User: The target is the cyclic-phosphate processing Receiver domain-containing protein from Rikenellaceae.

Target sequence: MKTYKVLLDDYRNPEDVYYLTHDEVYLEQGWLVVRSFEELTANISGYYHRGAFPYLVSFDSAISTMHLSRDSGSVETFVEKTAVDCACWLAEYVAKYALELPEVRVHSSDDEAAKSILKVFDAFKEKK

Starting nanobody, numbered sequentially: QVQLQESGGGLVQAGGSLRLSCAASGSILSILIAGWYRQAPGKEREFVAGITRGGYTKYADSVKGRFTISRDNDTVYLQMNSLKPEDTAVYYCAALIVDPRRPDYADDYWGQGTQVTVSS

Predicted starting complex, target first:
């Protein structure tokens, strides 16, 4: 079911990503922008319960590092879920409900992080 | 460095059972996806079973209903029941792992393999 596209990015909008990538898909209508793991999971699952599922998801690789840890000096307690965690959640969700996997893209200049995200989806590929 | 170590292989009669284990060693690890693969002599490596961090499992058609993958913490298991001579192979553990100190990055790791031989 083709109803919308998702942009996972903690600060950019689709037009910003167009200027970085020159991919005209980011100029199209129908983007839902989510800024975190929590927003991704709540919106995709919420829309699925209303009969809609994305046909394209575009990932940023750097979405979730807590930048300020002032309470105890412990940065480790404030590390948010990452883009890799988002990829894992989406892949599991698709598999659990026997859905069609959306087209997956990564709009990141960090090639190693981009490969990490794509490896998650490769692990769910055809049994070989 | 992350290391995967398989155990539990061996010789078993057809219809028998074996349980393979794969232990991941390292400081602090996050196993995102783990699985078992096998390679018989003269054949390509093939997928057997996989399990995600959330507990979702997947099986090759040839082992469905006979094999069960499971995990706890840093260990992944493969329970193999109703074994057939065709199951004879070297079984490899593989995992996609994140080091929490580099949380945006995941790498693949493989064990050395353990021999499973099913006699008729």
């Amino acid at each position: 079911m083709k109803t919308y596209k998702v942009l996972l990015d903690d600060y950019r909008n689709p037009e910003d990503v167009y200027y970085l990538t020159h991919d005209e898909v980011y100029l199209e209508q129908g983007w839902l922008v989510v800024r975190s793991f929590e927003e991704l999971t709540a919106n995709i699952s919420g829309y699925y319960h209303r009969g809609a599922f994305p046909y394209l998801v575009s990932f940023d690789s750097a979405i979730s590092t807590m930048h300020l840890s002032r309470d105890s000096g412990s940065v480790e307690t404030f590390v948010e879920k990452t883009a890799v965690d988002c990829a894992c959640w989406l892949a599991e969700y698709v598999a659990k409900y026997a859905l069609e996997l959306p087209e997956v893209r990564v709009h990141s200049s960090d090639d190693e992080a981009a490969k990490s995200i794509l490896k998650v989806f490769d692990a769910f590929k055809e049994k070989k | 460095q992350v290391q995967l170590q398989e155990s539990g292989g061996g010789l078993v009669q057809a219809g028998g059972s074996l349980r393979l284990s794969c232990a991941a060693s390292g400081s602090i690890l996050s196993i995102l996806i783990a699985g078992w693969y096998r390679q018989a002599p003269g054949k390509e490596r093939e997928f057997v079973a996989g399990i995600t961090r959330g507990g979702y499992t997947k099986y090759a058609d040839s082992v469905k209903g006979r094999f069960t993958i499971s995990r706890d913490n840093d260990t992944v298991y493969l329970q193999m029941n109703s074994l057939k001579p065709e199951d004879t192979a070297v079984y490899y553990c593989a995992a996609l792992i994140v080091d929490p100190r580099r949380p945006d990055y995941a790498d693949d790791y493989w064990g050395q393999g353990t021999q499973v031989t099913v006699s008729s």

Reply: All structures and binding effects here are predicted by computation, not measured in a laboratory.

User: What does L96R/P103G do in the nanobody's CDR3?

Reply: It ranks far worse, and the model finds no reliable binding pose. Leu96 packs against the target's Lys119 and Val120, while Pro103 only grazes its Thr82. Arginine may clash with the lysine's positive charge, and glycine may loosen the loop, but their effects can't be separated.

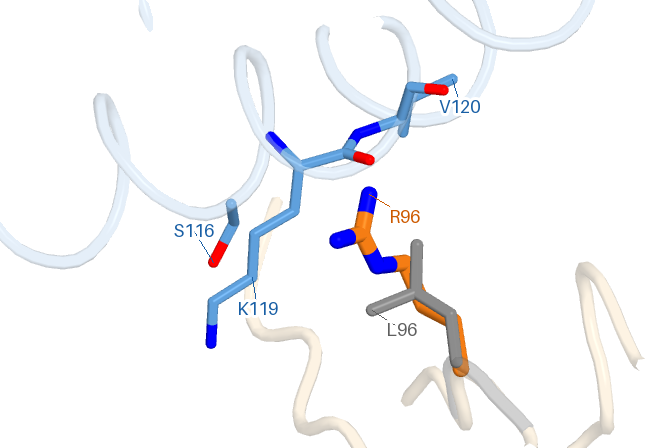
L96R overlaid on the parent's pose near Ser116, Lys119 and Val120, with the old side chain gray, the new one orange and target residues blue. Dashes in these pictures mark polar contacts in a single prediction; only those that persist from model to model count as bonds in the text.

User: What about I33V/Y56W, in CDR1 and CDR2?

Reply: Predicted affinity is about the same, so the parent sequence stays. The shorter Val33 keeps isoleucine's contacts with the target's Ala123 and Phe124 but loses Val120. Trp56 rests on target Ala95, as the tyrosine does.

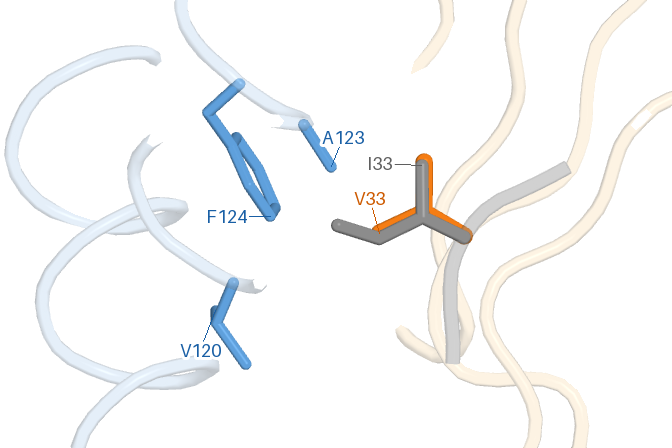
I33V beside the target's Val120, Ala123 and Phe124.

User: And D107E in CDR3?

Reply: The ranking is essentially unchanged, and the change isn't kept. Asp107 forms a salt bridge with the target's Lys119 but lies near its like-charged Glu112. The longer glutamate loses the bridge and stays near Glu112, suggesting that this bridge contributes little.

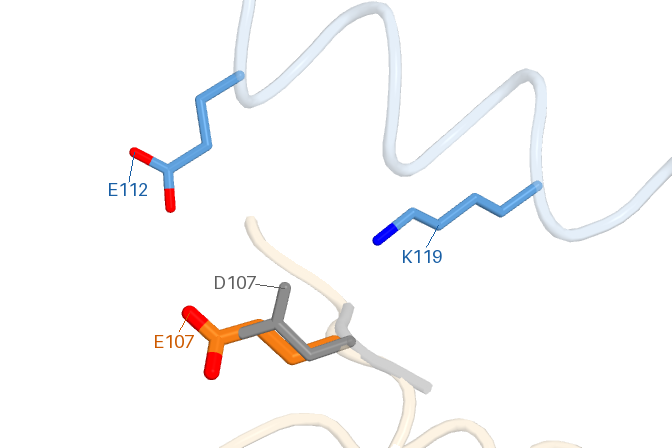
D107E with the target's Glu112 and Lys119.

User: How does G54N/Y105Q fare?

Reply: By the model, it is much less likely to bind, and no dependable pose emerges. In the parent sequence, the backbone of CDR2's Gly54 hydrogen-bonds to target Glu92. Tyr105 in CDR3 hydrogen-bonds to target Asp110 and packs against Asp110, Glu112 and Ala113. Losing either glycine's flexibility or tyrosine's ring could be responsible.

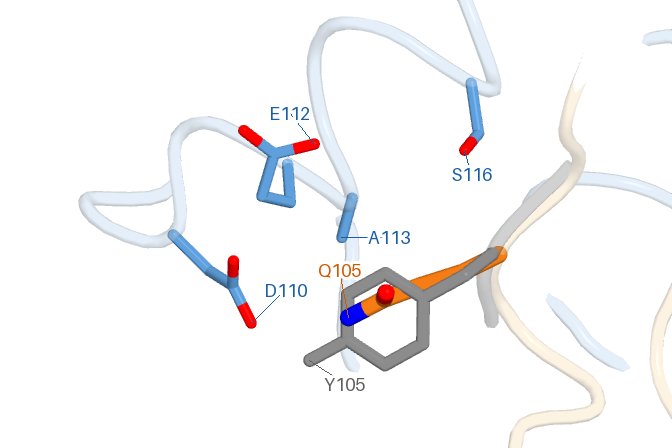
Y105Q near the target's Asp110, Glu112, Ala113 and Ser116.

User: What happens with L32V/V98I?

Reply: This variant is expected to reduce affinity. Val32 in CDR1 still meets the target's Cys88, as leucine does, and Ile98 in CDR3 packs against target Val84, which Val98 only brushes. These contacts don't explain the decline.

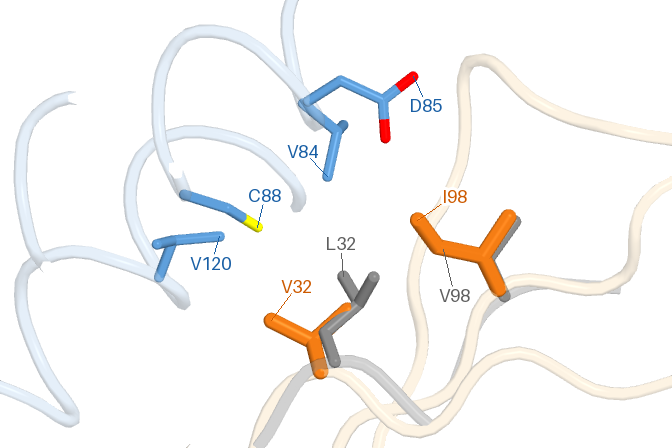
L32V/V98I with the target's Val84, Asp85, Cys88 and Val120.

User: And L32I/R53S?

Reply: It ranks better and becomes the parent sequence. Ile32 adds the target's Val84 to the existing Cys88 contact. In CDR2, Ser53 gives up arginine's salt bridge with target Asp85 and only skims Cys88 and Glu92. The binder's Ala106 also gains a backbone hydrogen bond to target Lys119. Extra hydrophobic packing may help, though neither change can take the credit alone.

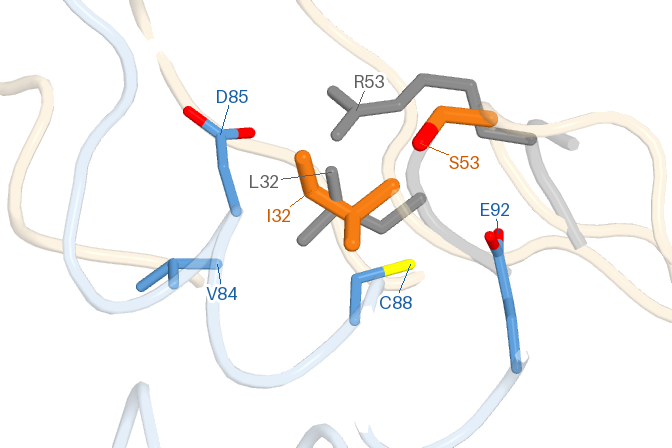
L32I/R53S with the target's Val84, Asp85, Cys88 and Glu92.

User: What does Y105N do?

Reply: The model expects a large reduction in affinity and can't place the nanobody with confidence. Asparagine can form hydrogen bonds, but it probably lacks the reach and flat surface that tyrosine uses against the target's Asp110, Glu112 and Ala113.

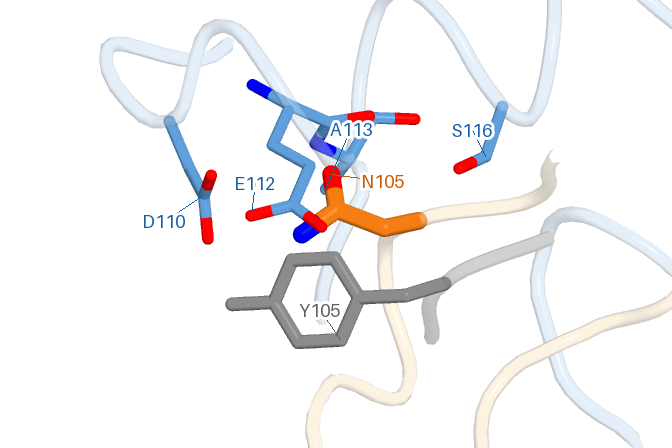
Y105N overlaid on the parent's pose near the target's Asp110, Glu112, Ala113 and Ser116.

User: How about G54Y?

Reply: That ranks worse. Tyr54 reaches the target's Phe37, Cys88 and Trp89, but glycine's backbone hydrogen bond to Glu92 disappears. The binder's Tyr56 makes one instead, and its Thr52 stops packing on Glu92. The ring seems to disturb CDR2's fit around this glutamate, outweighing the added contacts.

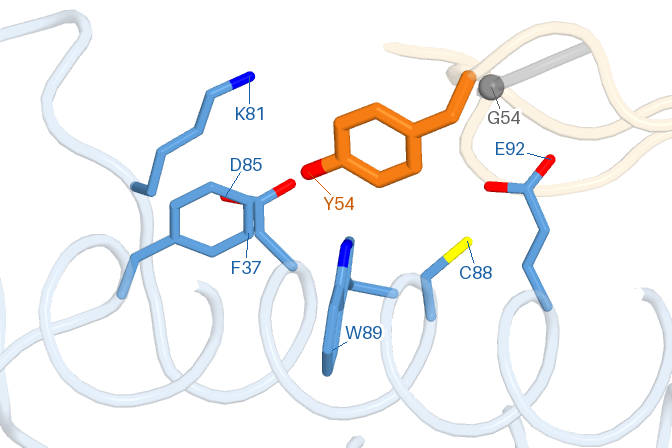
G54Y among target residues including Phe37, Cys88, Trp89 and Glu92.

User: What about K58N in CDR2?

Reply: It is expected to enhance affinity, and it joins the parent sequence. Lys58 hydrogen-bonds to the backbone of the target's Phe124 and lies against Glu126, whereas Asn58 makes no lasting contact, so the contacts don't account for the gain. Removing a positive charge near the target's lysine-rich tail is one possible reason.

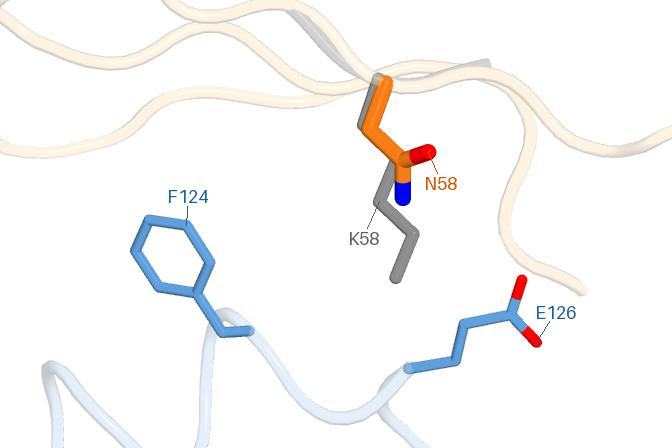
K58N near the target's Phe124 and Glu126.

User: And L96A?

Reply: Binding becomes far less likely by the model, with no convincing pose. Alanine's methyl group probably can't replace leucine's packing against the target's Val120 and the hydrocarbon stem of Lys119. This single change shows that Leu96 matters to the prediction in its own right.

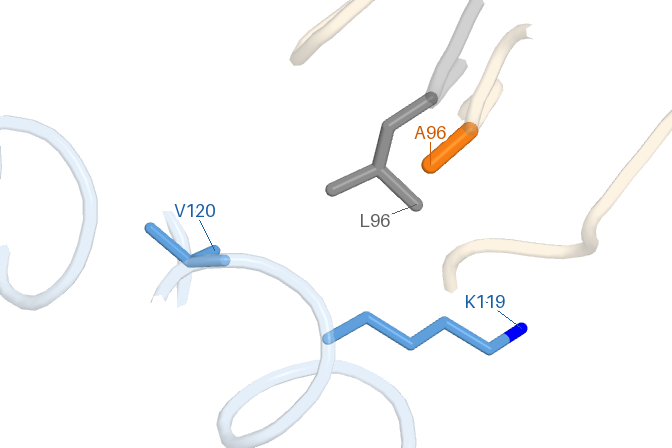
L96A beside the target's Lys119 and Val120.

User: What does Y105F do?

Reply: It ranks far worse. Phenylalanine keeps the packing against the target's Asp110, Glu112 and Ala113, but has no hydroxyl to hydrogen-bond with Asp110. Taken with the asparagine variant, this suggests that the acidic patch needs both the ring and its polar tip.

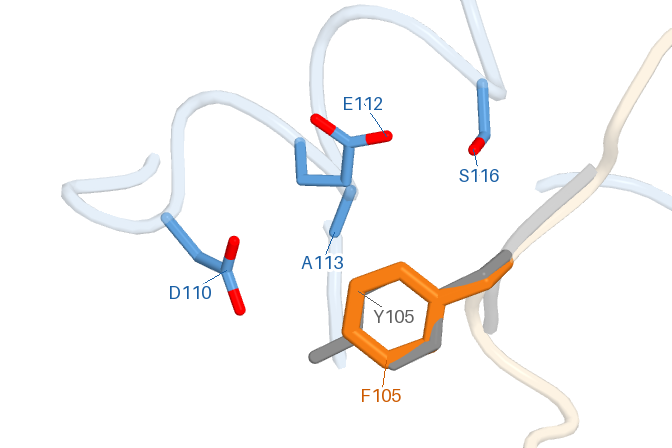
Y105F with the target's Asp110, Glu112, Ala113 and Ser116.

User: How does I33W fare?

Reply: The model rates it more likely to bind, so it is carried forward. Trp33 loses isoleucine's contact with target Val120, keeps Ala123 and Phe124, and adds a hydrogen bond to Ala123's backbone. The binder's Asn58 now packs against the target's Glu126 and Lys127 and hydrogen-bonds to the latter's backbone.

Some contacts go: binder Ile32 with Val84, Tyr56 with Phe124, and Ala106's bond to Lys119. Tryptophan plausibly suits this helix end because it offers both a broad ring and an NH donor.

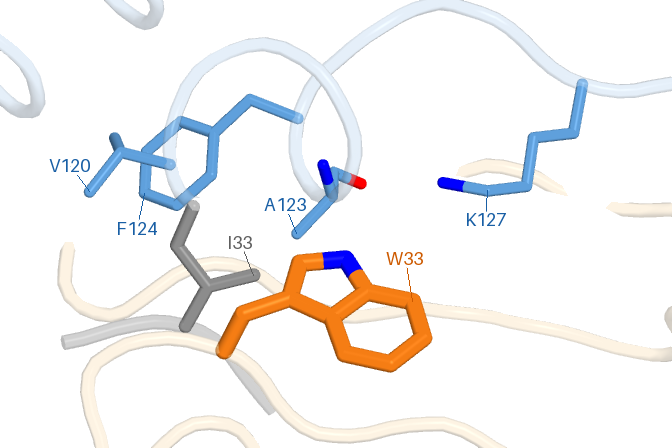
I33W with the target's Val120, Ala123, Phe124 and Lys127.

User: What about T52W/D107N?

Reply: Predicted affinity falls sharply. Thr52 in CDR2 hydrogen-bonds to the target's Glu92 and packs against it and Phe124. Trp52 spreads farther, also reaching Cys88, Ala91, Val120 and Ala123, but loses that bond. The binder's Trp33 loses its Ala123 bond and Phe124 packing, which suggests crowding. Neutral Asn107 also gives up the salt bridge to target Lys119, so the cause isn't isolated.

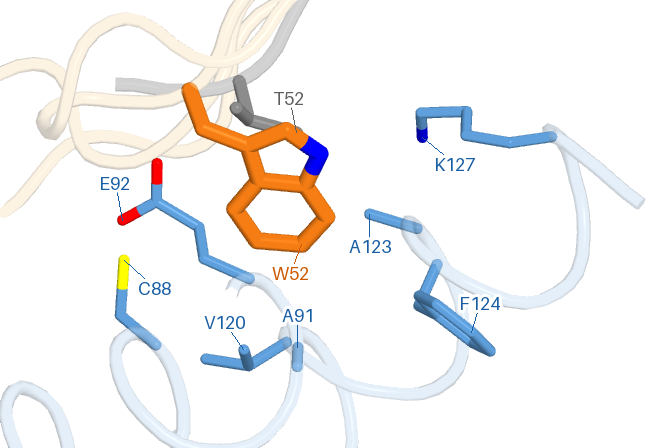
T52W among target residues including Cys88, Glu92, Ala123 and Phe124.

User: And T52L/N58Q?

Reply: This variant ranks much worse. Leu52 touches the target's Cys88 and Glu92 without threonine's hydrogen bond, although the backbones of binder Gly55 and Tyr56 now bond to Glu92. Gln58 trades asparagine's contacts with target Glu126 and Lys127 for bonds to the Ala123 and Phe124 backbones. Binder Trp33 again loses its Ala123 bond and Phe124 packing. Both replacements for Thr52 share that pattern, hinting that a small polar residue fits best, though each comes with a second change.

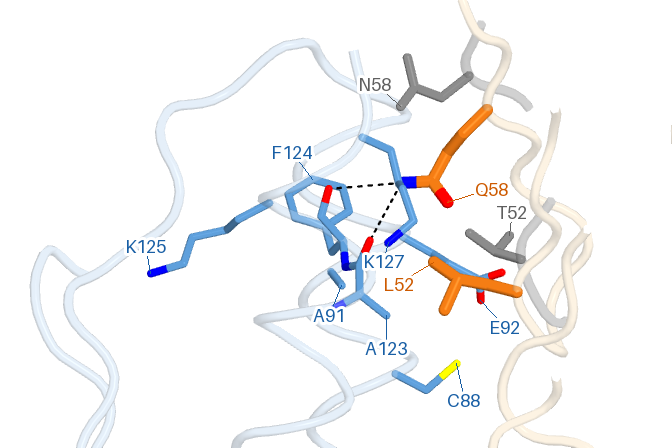
T52L/N58Q among target residues including Glu92, Ala123, Phe124 and Lys127.

User: What does W33V do?

Reply: It is expected to reduce affinity, so Trp33 stays. Valine still touches the target's Ala123 but loses the hydrogen bond and the Phe124 contact. The binder's Asn58 stops packing on Glu126 and Lys127, and its Asp108 loses a salt bridge to Lys119. Regained contacts from binder Ile32 and Ala106 apparently don't compensate.

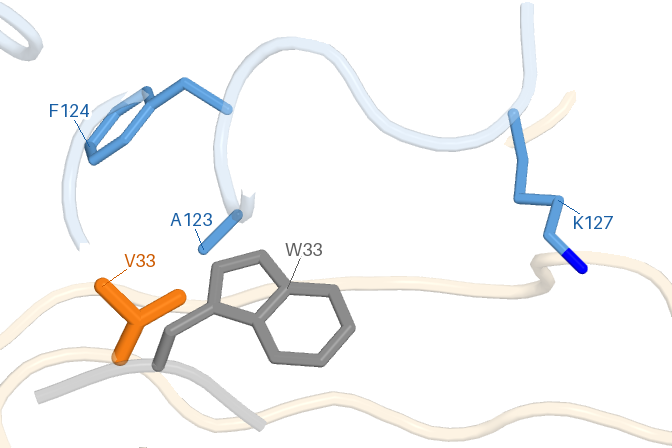
W33V near the target's Ala123, Phe124 and Lys127.

User: Which design comes out best, and what does this target want?

Reply: The best carries L32I/I33W/R53S/K58N and ranks far better than the start, with a confidently predicted interface.

Its sequence is: QVQLQESGGGLVQAGGSLRLSCAASGSILSIIWAGWYRQAPGKEREFVAGITSGGYTNYADSVKGRFTISRDNDTVYLQMNSLKPEDTAVYYCAALIVDPRRPDYADDYWGQGTQVTVSS

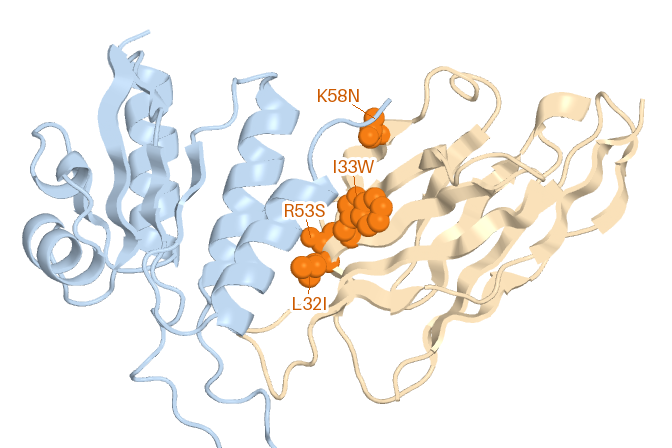
The final complex, with the target pale blue, the binder pale orange and side chains that differ from the start as orange spheres.

In CDR3, the predictions favor tyrosine at 105, with its ring and hydroxyl at the target's Asp110, and a sizeable hydrophobic residue such as leucine at 96 against Lys119 and Val120. Binder Arg102 and Asp108 pair with target Glu112 and Lys119, though neither is varied here.

In CDR1, they favor tryptophan at 33 against the target's Ala123 and Phe124. In CDR2, they favor compact Thr52 and Gly54 bonding to target Glu92, and asparagine at 58 by the target's tail. Binder Ile32 and Ser53 are supported only as a pair.

The predictions argue against shrinking Leu96 or Trp33, removing Tyr105's ring or hydroxyl, and adding bulk at binder position 54 or probably 52, even when that bulk touches more of the target.